Designing a nanobody against a YlbF family regulator

This site on a YlbF family regulator poses a problem of mixed chemistry. Its helices present tyrosines and aliphatic side chains among amides and charges, so a binder must cover nonpolar surface while compensating any polar group that it strips of water. All structures and binding effects described here are computed predictions, and none has been measured.

Target sequence: MNVMELAAELGKMIKADPRIEELNRARAAYEADKELQAAVNEYNAQSEALNQEYRKDTPDQEFLKLIEERIHALYKQISMNVNMVALNAAQDAVNSFMNEVNGEITYQITGERPCTHDCSTCSGCEH

Starting nanobody: EVQLVESGGGVVQPGGSLRLSCVASRIAFRFSWMAWYRQTPGNQRDWLATITPSGGTNYADSVKGRFTVSRDNAKNTVYLQMNSLRPEDTALYYCRDEILEYWGQGTLVTVSS

This is the structural model for those sequences.
């Protein structure tokens, strides 16, 4: 079995991992949450309105303040949404898993593992 | 829970450069307004720079032209490129989600000969 065939088998095993299944479920729930998607759509629209106002020769400062206040409220709303929280957690779990996989590959190549967030205990921390 | 982890601090001579990183976890990062602050012992945290989700930036006068904030949404990371460093830039540097008010643990930058 050559390197590319082993990489394909690894990809199949990763695809079957419960963390990947949870990420898929969380993405589907994120997309299906109409209240969340409406908040995201308004956030994007308000962000565009903010950018357009900043590009004017004499931006209306009261209008900018109102748009920014609305954007801030929408970010808080999006961040508190249960489907957004679940998606963020699922993405974090997959990222940690992929870091472990990549760390094992690196270890087999170099004999060193990448550091954790606690750099006091490892020598391979990225700057 | 939300985590912000800074790295890239160290010791550098005056006139030197350093790049700080802040990696965010469990956050809707692409919607975030991220900022850098610094703190010397016995003082309040001083705002340095803010970056919007779309990459718009704003800087404190004390660092404008020397520091550049940037972001990589694919990596959930915000950066601070610090050039022309001075001894008075010696501080603990923090990243912050400006709206949700989460702080990182900080990374130490020392500028000395």
């Amino acid at each position: 079995m050559n390197v590319m065939e082993l990489a394909a088998e690894l990809g199949k095993m990763i695809k079957a991992d419960p963390r990947i299944e949870e990420l898929n479920r969380a993405r589907a729930a994120y997309e299906a949450d109409k209240e969340l998607q409406a908040a995201v759509n308004e956030y994007n629209a308000q962000s565009e309105a903010l950018n357009q106002e900043y590009r004017k020769d004499t931006p209306d400062q009261e209008f900018l303040k109102l748009i920014e206040e609305r954007i801030h409220a929408l970010y808080k709303q999006i961040s508190m949404n249960v489907n957004m929280v679940a998606l963020n957690a699922a993405q974090d779990a997959v990222n940690s898993f992929m870091n472990e996989v990549n760390g094992e590959i690196t270890y087999q190549i170099t004999g060193e593992r990448p550091c954790t967030h606690d750099c006091s205990t490892c020598s391979g921390c990225e700057h | 829970e939300v985590q912000l982890v800074e790295s890239g601090g160290g010791v550098v001579q005056p006139g030197g450069s350093l790049r700080l990183s802040c990696v965010a976890s469990r956050i809707a990062f692409r919607f975030s307004w991220m900022a850098w602050y610094r703190q010397t012992p016995g003082n309040q945290r001083d705002w340095l720079a803010t970056i919007t989700p779309s990459g718009g930036t704003n800087y404190a006068d004390s660092v404008k032209g020397r520091f550049t904030v940037s972001r990589d949404n694919a990596k959930n990371t915000v950066y601070l490129q610090m050039n022309s460093l001075r001894p008075e830039d010696t501080a603990l540097y923090y990243c912050r989600d400006e709206i949700l008010e989460y702080w990182g643990q900080g990374t130490l930058v020392t500028v000395s000969s």

Residues are numbered sequentially along each chain, without an antibody numbering scheme. In the binder's first loop, CDR1, Phe31 lies against target Val40, Tyr43, Tyr75 and Ile78, while Trp33 meets target Leu50, Glu68 and Ile71. Pro53 of CDR2 rests on target Tyr43, and Asp97, Ile99 and Leu100 of CDR3 gather around target Tyr75. Every mutation is in the binder, and each step is compared with its parent, the best design so far.

1. Predicted binding after placing histidine at Arg26, tryptophan at Ser54, threonine at Ile99 and valine at Leu100 is greatly reduced. In the parent, Arg26 forms a salt bridge with target Asp92, Ile99 and Leu100 cover target Tyr75 and Lys76, and Ser54 only grazes target Asn51. Smaller CDR3 side chains may cover less surface, and tryptophan may crowd the helix, but the variant has no reliable bound model in which to check. The parent stays.

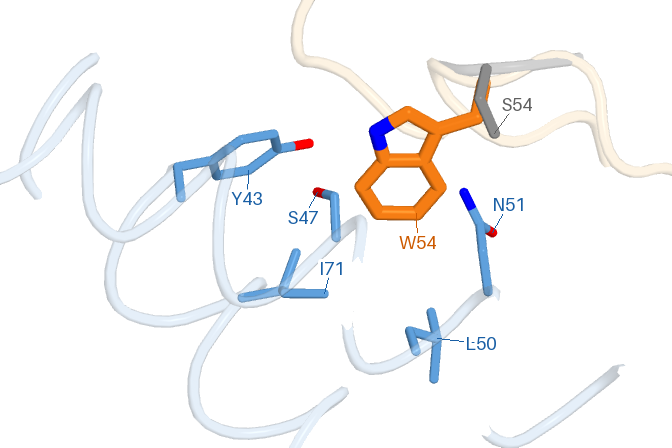
Tryptophan in place of Ser54, overlaid on the parent's pose near target Ser47, Leu50 and Asn51, with the old side chain gray, the new one orange and target residues blue. These views use one predicted model apiece and draw its polar contacts as dashes; some don't hold up in repeat predictions, and the text doesn't count them.

2. The change is glycine in place of Ala28, serine in place of Arg30, isoleucine in place of Phe31 and threonine in place of Ser54. The computed verdict: strongly destabilizing for binding. Ala28 touches target Met84 in the parent, and Arg30 hydrogen-bonds to target Tyr30. Losing the Ala28 methyl or the broad Phe31 ring could loosen the packing, although the new contacts are unknown. The mutations are dropped.

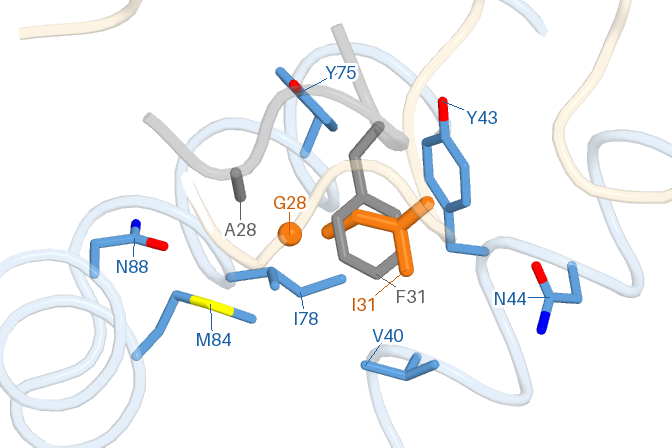
Isoleucine in place of Phe31 and glycine in place of Ala28, with target Val40, Tyr43, Tyr75, Ile78 and Met84.

3. Leucine in place of Arg26 with phenylalanine in place of Leu100 is predicted to yield a far looser binder. Leucine cannot form the salt bridge to target Asp92, and a rigid ring may fit poorly where Leu100 meets target Tyr75, Lys76 and Ser79. Without a dependable pose, neither explanation can be preferred. The starting design remains the parent.

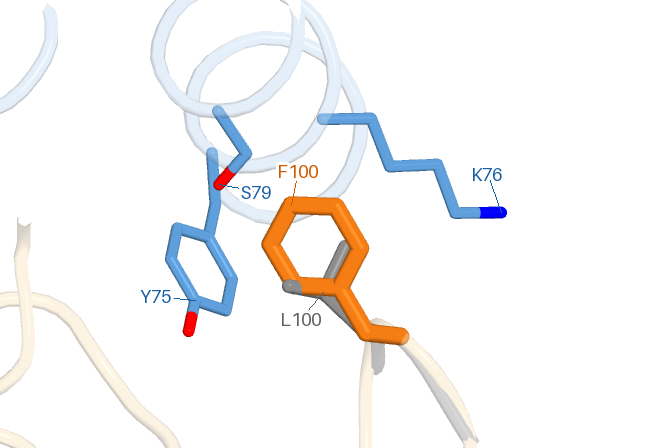
Phenylalanine in place of Leu100, overlaid on the parent's pose beside target Tyr75, Lys76 and Ser79.

4. With glutamine in place of Arg30 and alanine in place of Ser32, predicted binding improves. Position 30 gives up its hydrogen bond to target Tyr30 and now just brushes target Met84. Ala32 lies against target Tyr75, as the serine did. The contacts show no obvious gain, though a methyl group may be cheaper to bury against a ring than a hydroxyl. Both mutations are carried forward.

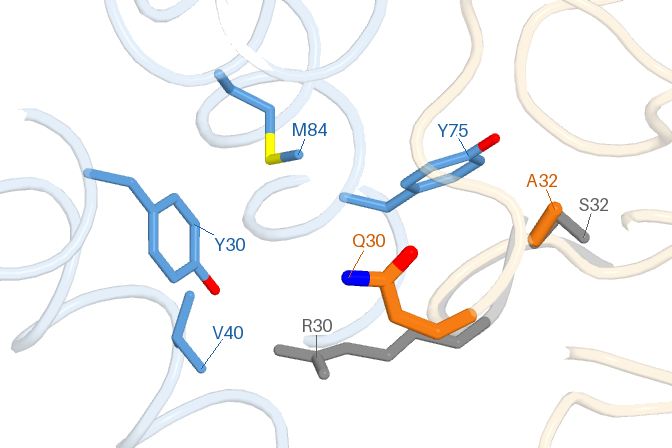
Alanine in place of Ser32 and glutamine in place of Arg30, with target Tyr30, Val40, Tyr75 and Met84.

5. This variant has leucine in place of Thr52 and arginine in place of Gly56, and the computed verdict is stabilizing for binding. Neither old residue keeps a consistent contact with the target. Now Leu52 lightly touches target Leu50, and Arg56 lies against target Tyr54. Arginine's long chain and flat guanidinium group suit an aromatic ring, so the pair probably helps by widening the CDR2 interface. This becomes the parent.

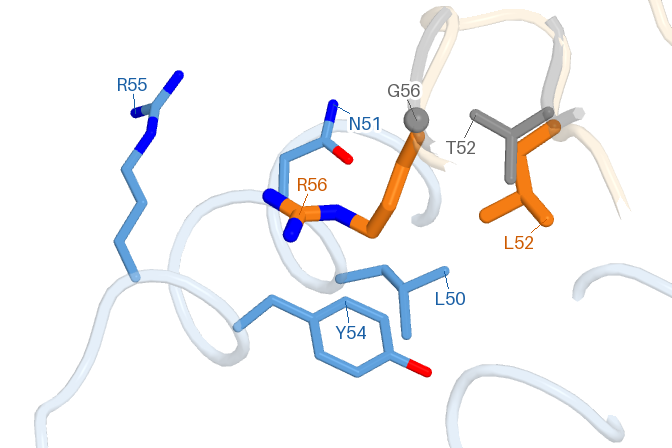
Arginine in place of Gly56 and leucine in place of Thr52, with target Leu50, Asn51, Tyr54 and Arg55.

6. Isoleucine in place of Ala28 and valine in place of Ile99, applied to this parent, yield a much looser binder in the prediction. Before the change, Ala28 sits against target Met84, and Ile99 against target His72, Tyr75 and Lys76. Both positions stay nonpolar, which suggests a problem of size or shape, but no trustworthy pose shows where. The parent is kept.

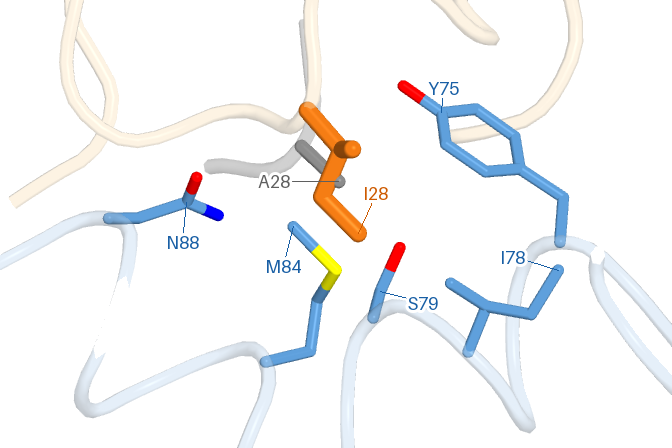
Isoleucine in place of Ala28, with target Ile78, Ser79, Met84 and Asn88.

7. Modelled binding with glutamate in place of Phe31 and asparagine in place of Arg56 falls sharply. The variant cannot be placed reliably on the target. Glutamate would bring a charge into the largely nonpolar surroundings of Phe31, presumably at a high cost in lost hydration, and asparagine may fall short of target Tyr54. Neither is retained.

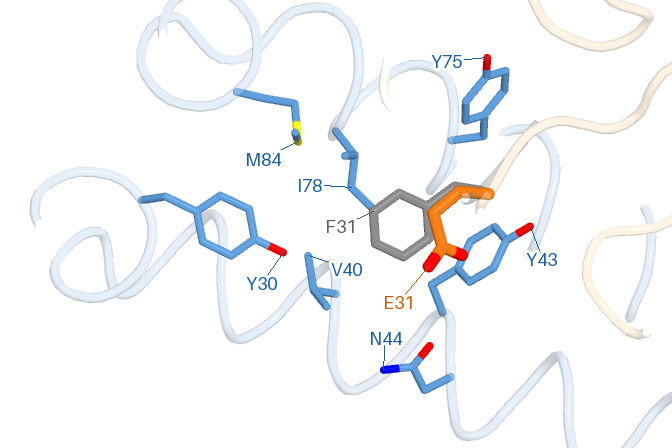
Glutamate in place of Phe31, overlaid on the parent's pose among target Val40, Tyr43, Tyr75 and Ile78.

8. The change is alanine in place of Arg26, aspartate in place of Pro53, phenylalanine in place of Asn58 and valine in place of Ile99. The predicted verdict: stabilizing for binding. Ala26 loses the salt bridge to target Asp92 but keeps a backbone hydrogen bond to it. Where proline only skimmed target Tyr43, Asp53 presses against it and hydrogen-bonds to target Tyr43 and Ser47, whose hydroxyls suit a carboxylate. Phe58 reaches target Tyr54 from a previously idle position, and the unchanged Arg56 gains hydrogen bonds to the side chain and backbone of target Asn51. Val99 keeps the contacts of isoleucine, hinting that Ile28 was the greater liability in step 6. The CDR2 gains plausibly explain the result, though no mutation is isolated. All four enter the parent.

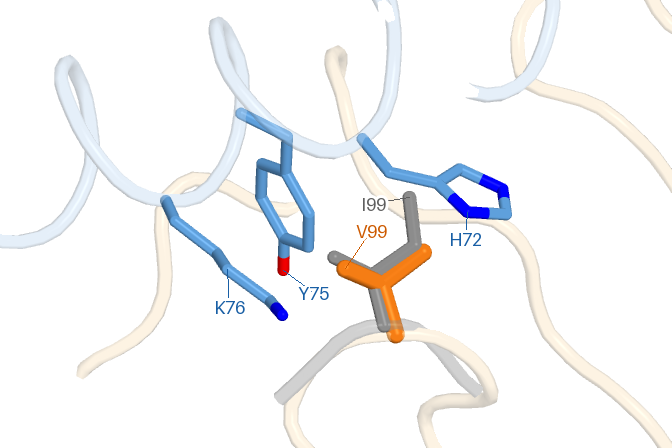
Valine in place of Ile99, with target His72, Tyr75 and Lys76.

9. Arginine in place of Ala26, leucine in place of Ile27, asparagine in place of Phe31 and lysine in place of Leu100 are expected to yield a far looser binder. Ile27 makes only glancing contact with target Tyr75 and Asn88, and arginine occupied position 26 in earlier parents. Suspicion therefore falls on the polar replacements for Phe31 and Leu100, which both cover target Tyr75, though the new geometry is uncertain. The parent stands.

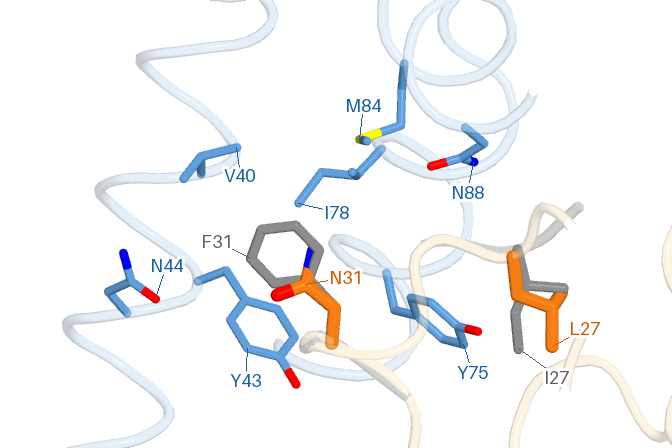
Asparagine in place of Phe31 and leucine in place of Ile27, overlaid on the parent's pose near target Tyr43, Tyr75, Ile78 and Asn88.

10. With tyrosine in place of Leu52 and phenylalanine in place of Asp97, computed binding is greatly reduced. In the parent, Asp97 hydrogen-bonds to target Tyr75, which a phenylalanine side chain cannot do. Tyrosine also adds bulk near target Leu50. Either might disturb the fit, and no convincing complex emerges to distinguish them. Both are discarded.

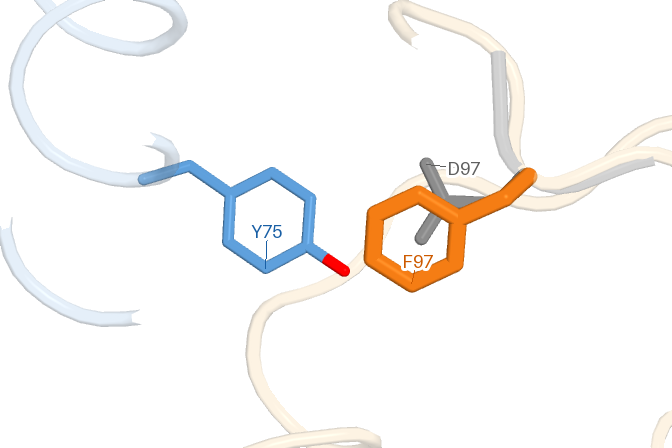
Phenylalanine in place of Asp97, overlaid on the parent's pose beside target Tyr75.

11. Here the variant carries glycine in place of Phe31 and valine in place of Ala32, and the modelled verdict is strongly destabilizing for binding. Glycine would vacate the space among target Val40, Tyr43, Tyr75 and Ile78, while branched valine may crowd target Tyr75. These are inferences from the parent, since the variant's pose is unresolved. Nothing carries forward.

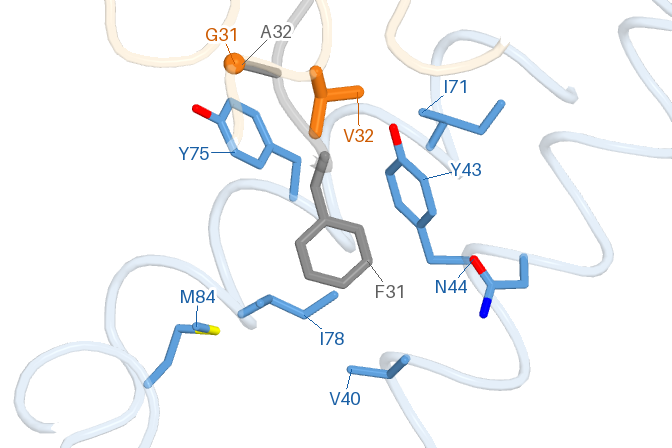
Glycine in place of Phe31 and valine in place of Ala32, overlaid on the parent's pose among target Val40, Tyr43, Tyr75 and Ile78.

12. Leucine in place of Phe31 with arginine in place of Leu52 is predicted to yield a looser binder. Leu31 keeps the backbone hydrogen bond to target Tyr43 and most of the packing, but no longer reaches target Val40. Arg52 gains a hydrogen bond to target Tyr54 and a salt bridge to target Glu68, and Leu100 picks up target Ser79. Meanwhile Arg56 loses its hydrogen bonds to target Asn51, though it also escapes the like charge of target Arg55. The gains apparently fail to repay the losses, and the parent stays.

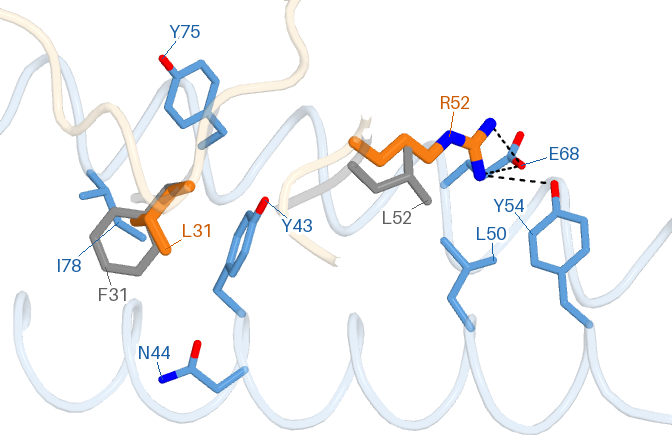
Leucine in place of Phe31 and arginine in place of Leu52, with target Tyr43, Tyr54, Glu68, Tyr75 and Ile78.

13. Expected binding with arginine in place of Phe58 and tyrosine in place of Asp97 is much reduced. The variant gives up a ring against target Tyr54 and a compact hydrogen-bond acceptor beside target Tyr75. Tyrosine can hydrogen-bond, but its hydroxyl probably lies too far out to imitate aspartate. No reliable pose tests this idea, and the pair is set aside.

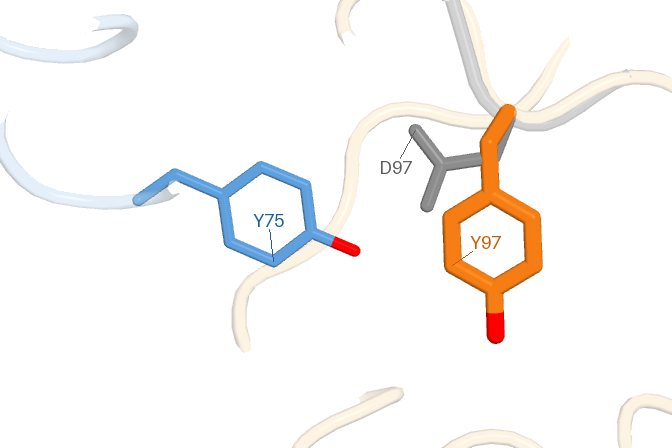
Tyrosine in place of Asp97, overlaid on the parent's pose beside target Tyr75.

14. The change is serine in place of Ala28, glutamine in place of Leu52, asparagine in place of Arg56 and histidine in place of Phe58. The computed verdict: strongly destabilizing for binding. Ser28 trades packing against target Met84 for a hydrogen bond to target Asn88, and Gln52 merely grazes target Ser47, Glu48 and Leu50. Asn56 and His58 both hydrogen-bond to target Asn51, but neither covers target Tyr54. Because new hydrogen bonds largely replace bonds to water, they probably compensate poorly for lost packing. The parent is unchanged.

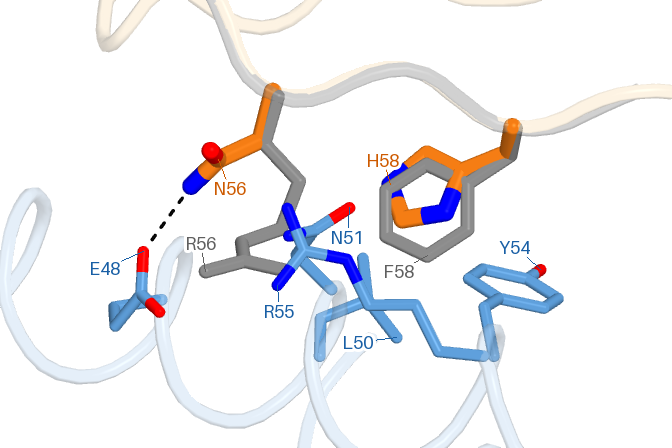
Asparagine in place of Arg56 and histidine in place of Phe58, with the parent overlaid on the new pose near target Asn51, Tyr54 and Arg55.

15. Glutamine in place of Phe31 and lysine in place of Asp97 yield a far looser binder in the model. Both old residues contact target Tyr75. Glutamine would put an amide in a nonpolar hollow, and lysine would replace a short, negative acceptor with a long, positive donor. Either mismatch could explain why no credible pose is found. Neither mutation is kept.

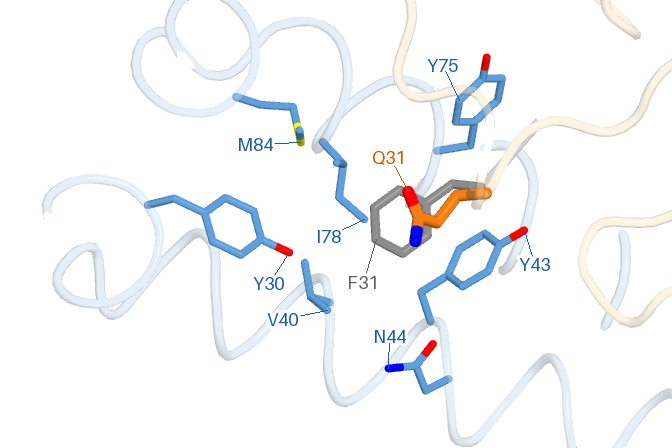
Glutamine in place of Phe31, overlaid on the parent's pose among target Val40, Tyr43, Tyr75 and Ile78.

16. With threonine in place of Ala26 and isoleucine in place of Leu100, predicted binding drops steeply. The parent's contacts do not readily explain this: the hydrogen bond to target Asp92 involves backbone, and isoleucine is as nonpolar as the leucine on target Tyr75. Both new side chains branch close to the backbone and might alter loop shape, but their placement is unknown. The parent remains.

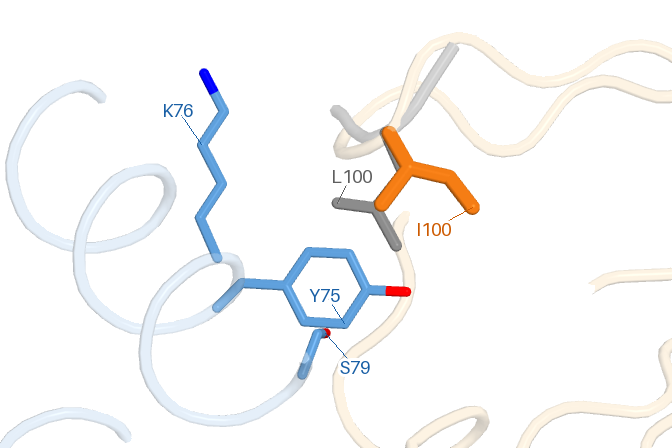
Isoleucine in place of Leu100, overlaid on the parent's pose beside target Tyr75, Lys76 and Ser79.

17. This variant has glycine in place of Arg56 and asparagine in place of Phe58, and the predicted verdict is strongly destabilizing for binding. Both positions revert to their starting residues, and neither maintains contact with the target. Their packing against target Tyr54 disappears, along with the hydrogen bonds from Arg56 to target Asn51. This supports the value of the pair without dividing the credit, so Arg56 and Phe58 stay.

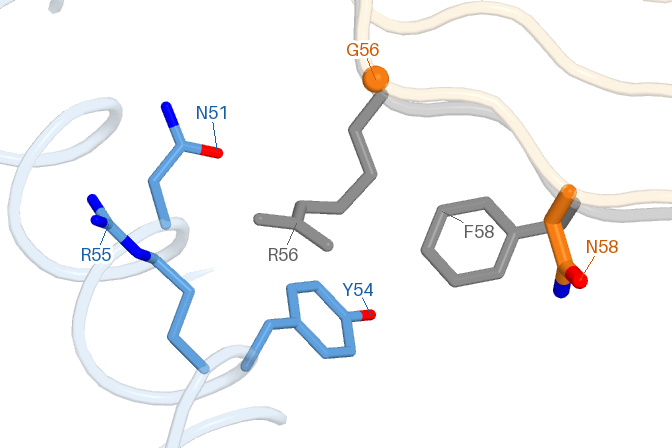
Glycine in place of Arg56 and asparagine in place of Phe58, with target Asn51, Tyr54 and Arg55.

18. Glycine in place of Ala28, glutamine in place of Ala32, isoleucine in place of Trp33 and proline in place of Ser54 are computed to yield a much looser binder. In the parent, Trp33 spans target Leu50, Glu68, Ile71 and His72, a surface that isoleucine is unlikely to cover. The alanines against target Met84 and Tyr75 are also replaced, and proline constrains CDR2. With no dependable pose the cause stays open, and the parent is kept.

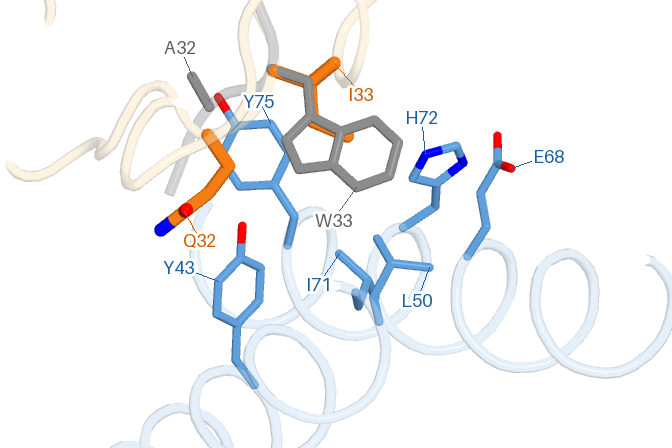
Isoleucine in place of Trp33 and glutamine in place of Ala32, overlaid on the parent's pose near target Leu50, Glu68, Ile71, His72 and Tyr75.

The best design overall is the product of step 8, which also carries the mutations of steps 4 and 5. It differs from the start by Ala26, Gln30, Ala32, Leu52, Asp53, Arg56, Phe58 and Val99. Its interface is modelled with confidence, and it is predicted to bind far better than the starting nanobody.

Final sequence: EVQLVESGGGVVQPGGSLRLSCVASAIAFQFAWMAWYRQTPGNQRDWLATILDSGRTFYADSVKGRFTVSRDNAKNTVYLQMNSLRPEDTALYYCRDEVLEYWGQGTLVTVSS

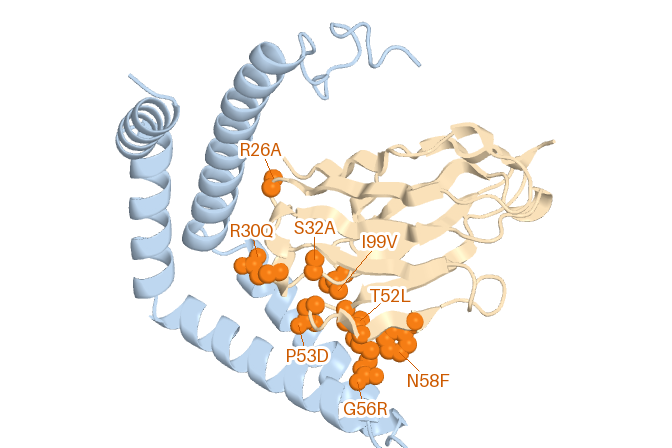
The whole final complex, with the target pale blue, the binder pale orange and side chains that differ from the start as orange spheres.

The predictions favor a binder that builds its interface around target Tyr43, Tyr54 and Tyr75. In CDR1 this means phenylalanine at 31 among target Val40, Tyr43, Tyr75 and Ile78, a broad tryptophan at 33, and small alanines at 28 and 32. In CDR3 it means aspartate at 97 to hydrogen-bond with target Tyr75, with valine or isoleucine at 99 and leucine at 100 against the same residue. In CDR2 the favored set is aspartate at 53 for the hydroxyls of target Tyr43 and Ser47, with arginine at 56 and phenylalanine at 58 covering target Tyr54 and the arginine also reaching target Asn51. The binder's original arginines at 26 and 30 appear dispensable.

The predictions disfavor smaller or polar residues at binder position 31, aromatic or positive ones at 97, and the departures tried from Ala28 and Leu100. They also disfavor giving up packing in exchange for extra polar contacts. Since every step changes several residues at once, these preferences are inferred from combinations, and they are firmest where different variants agree, as at positions 31 and 97.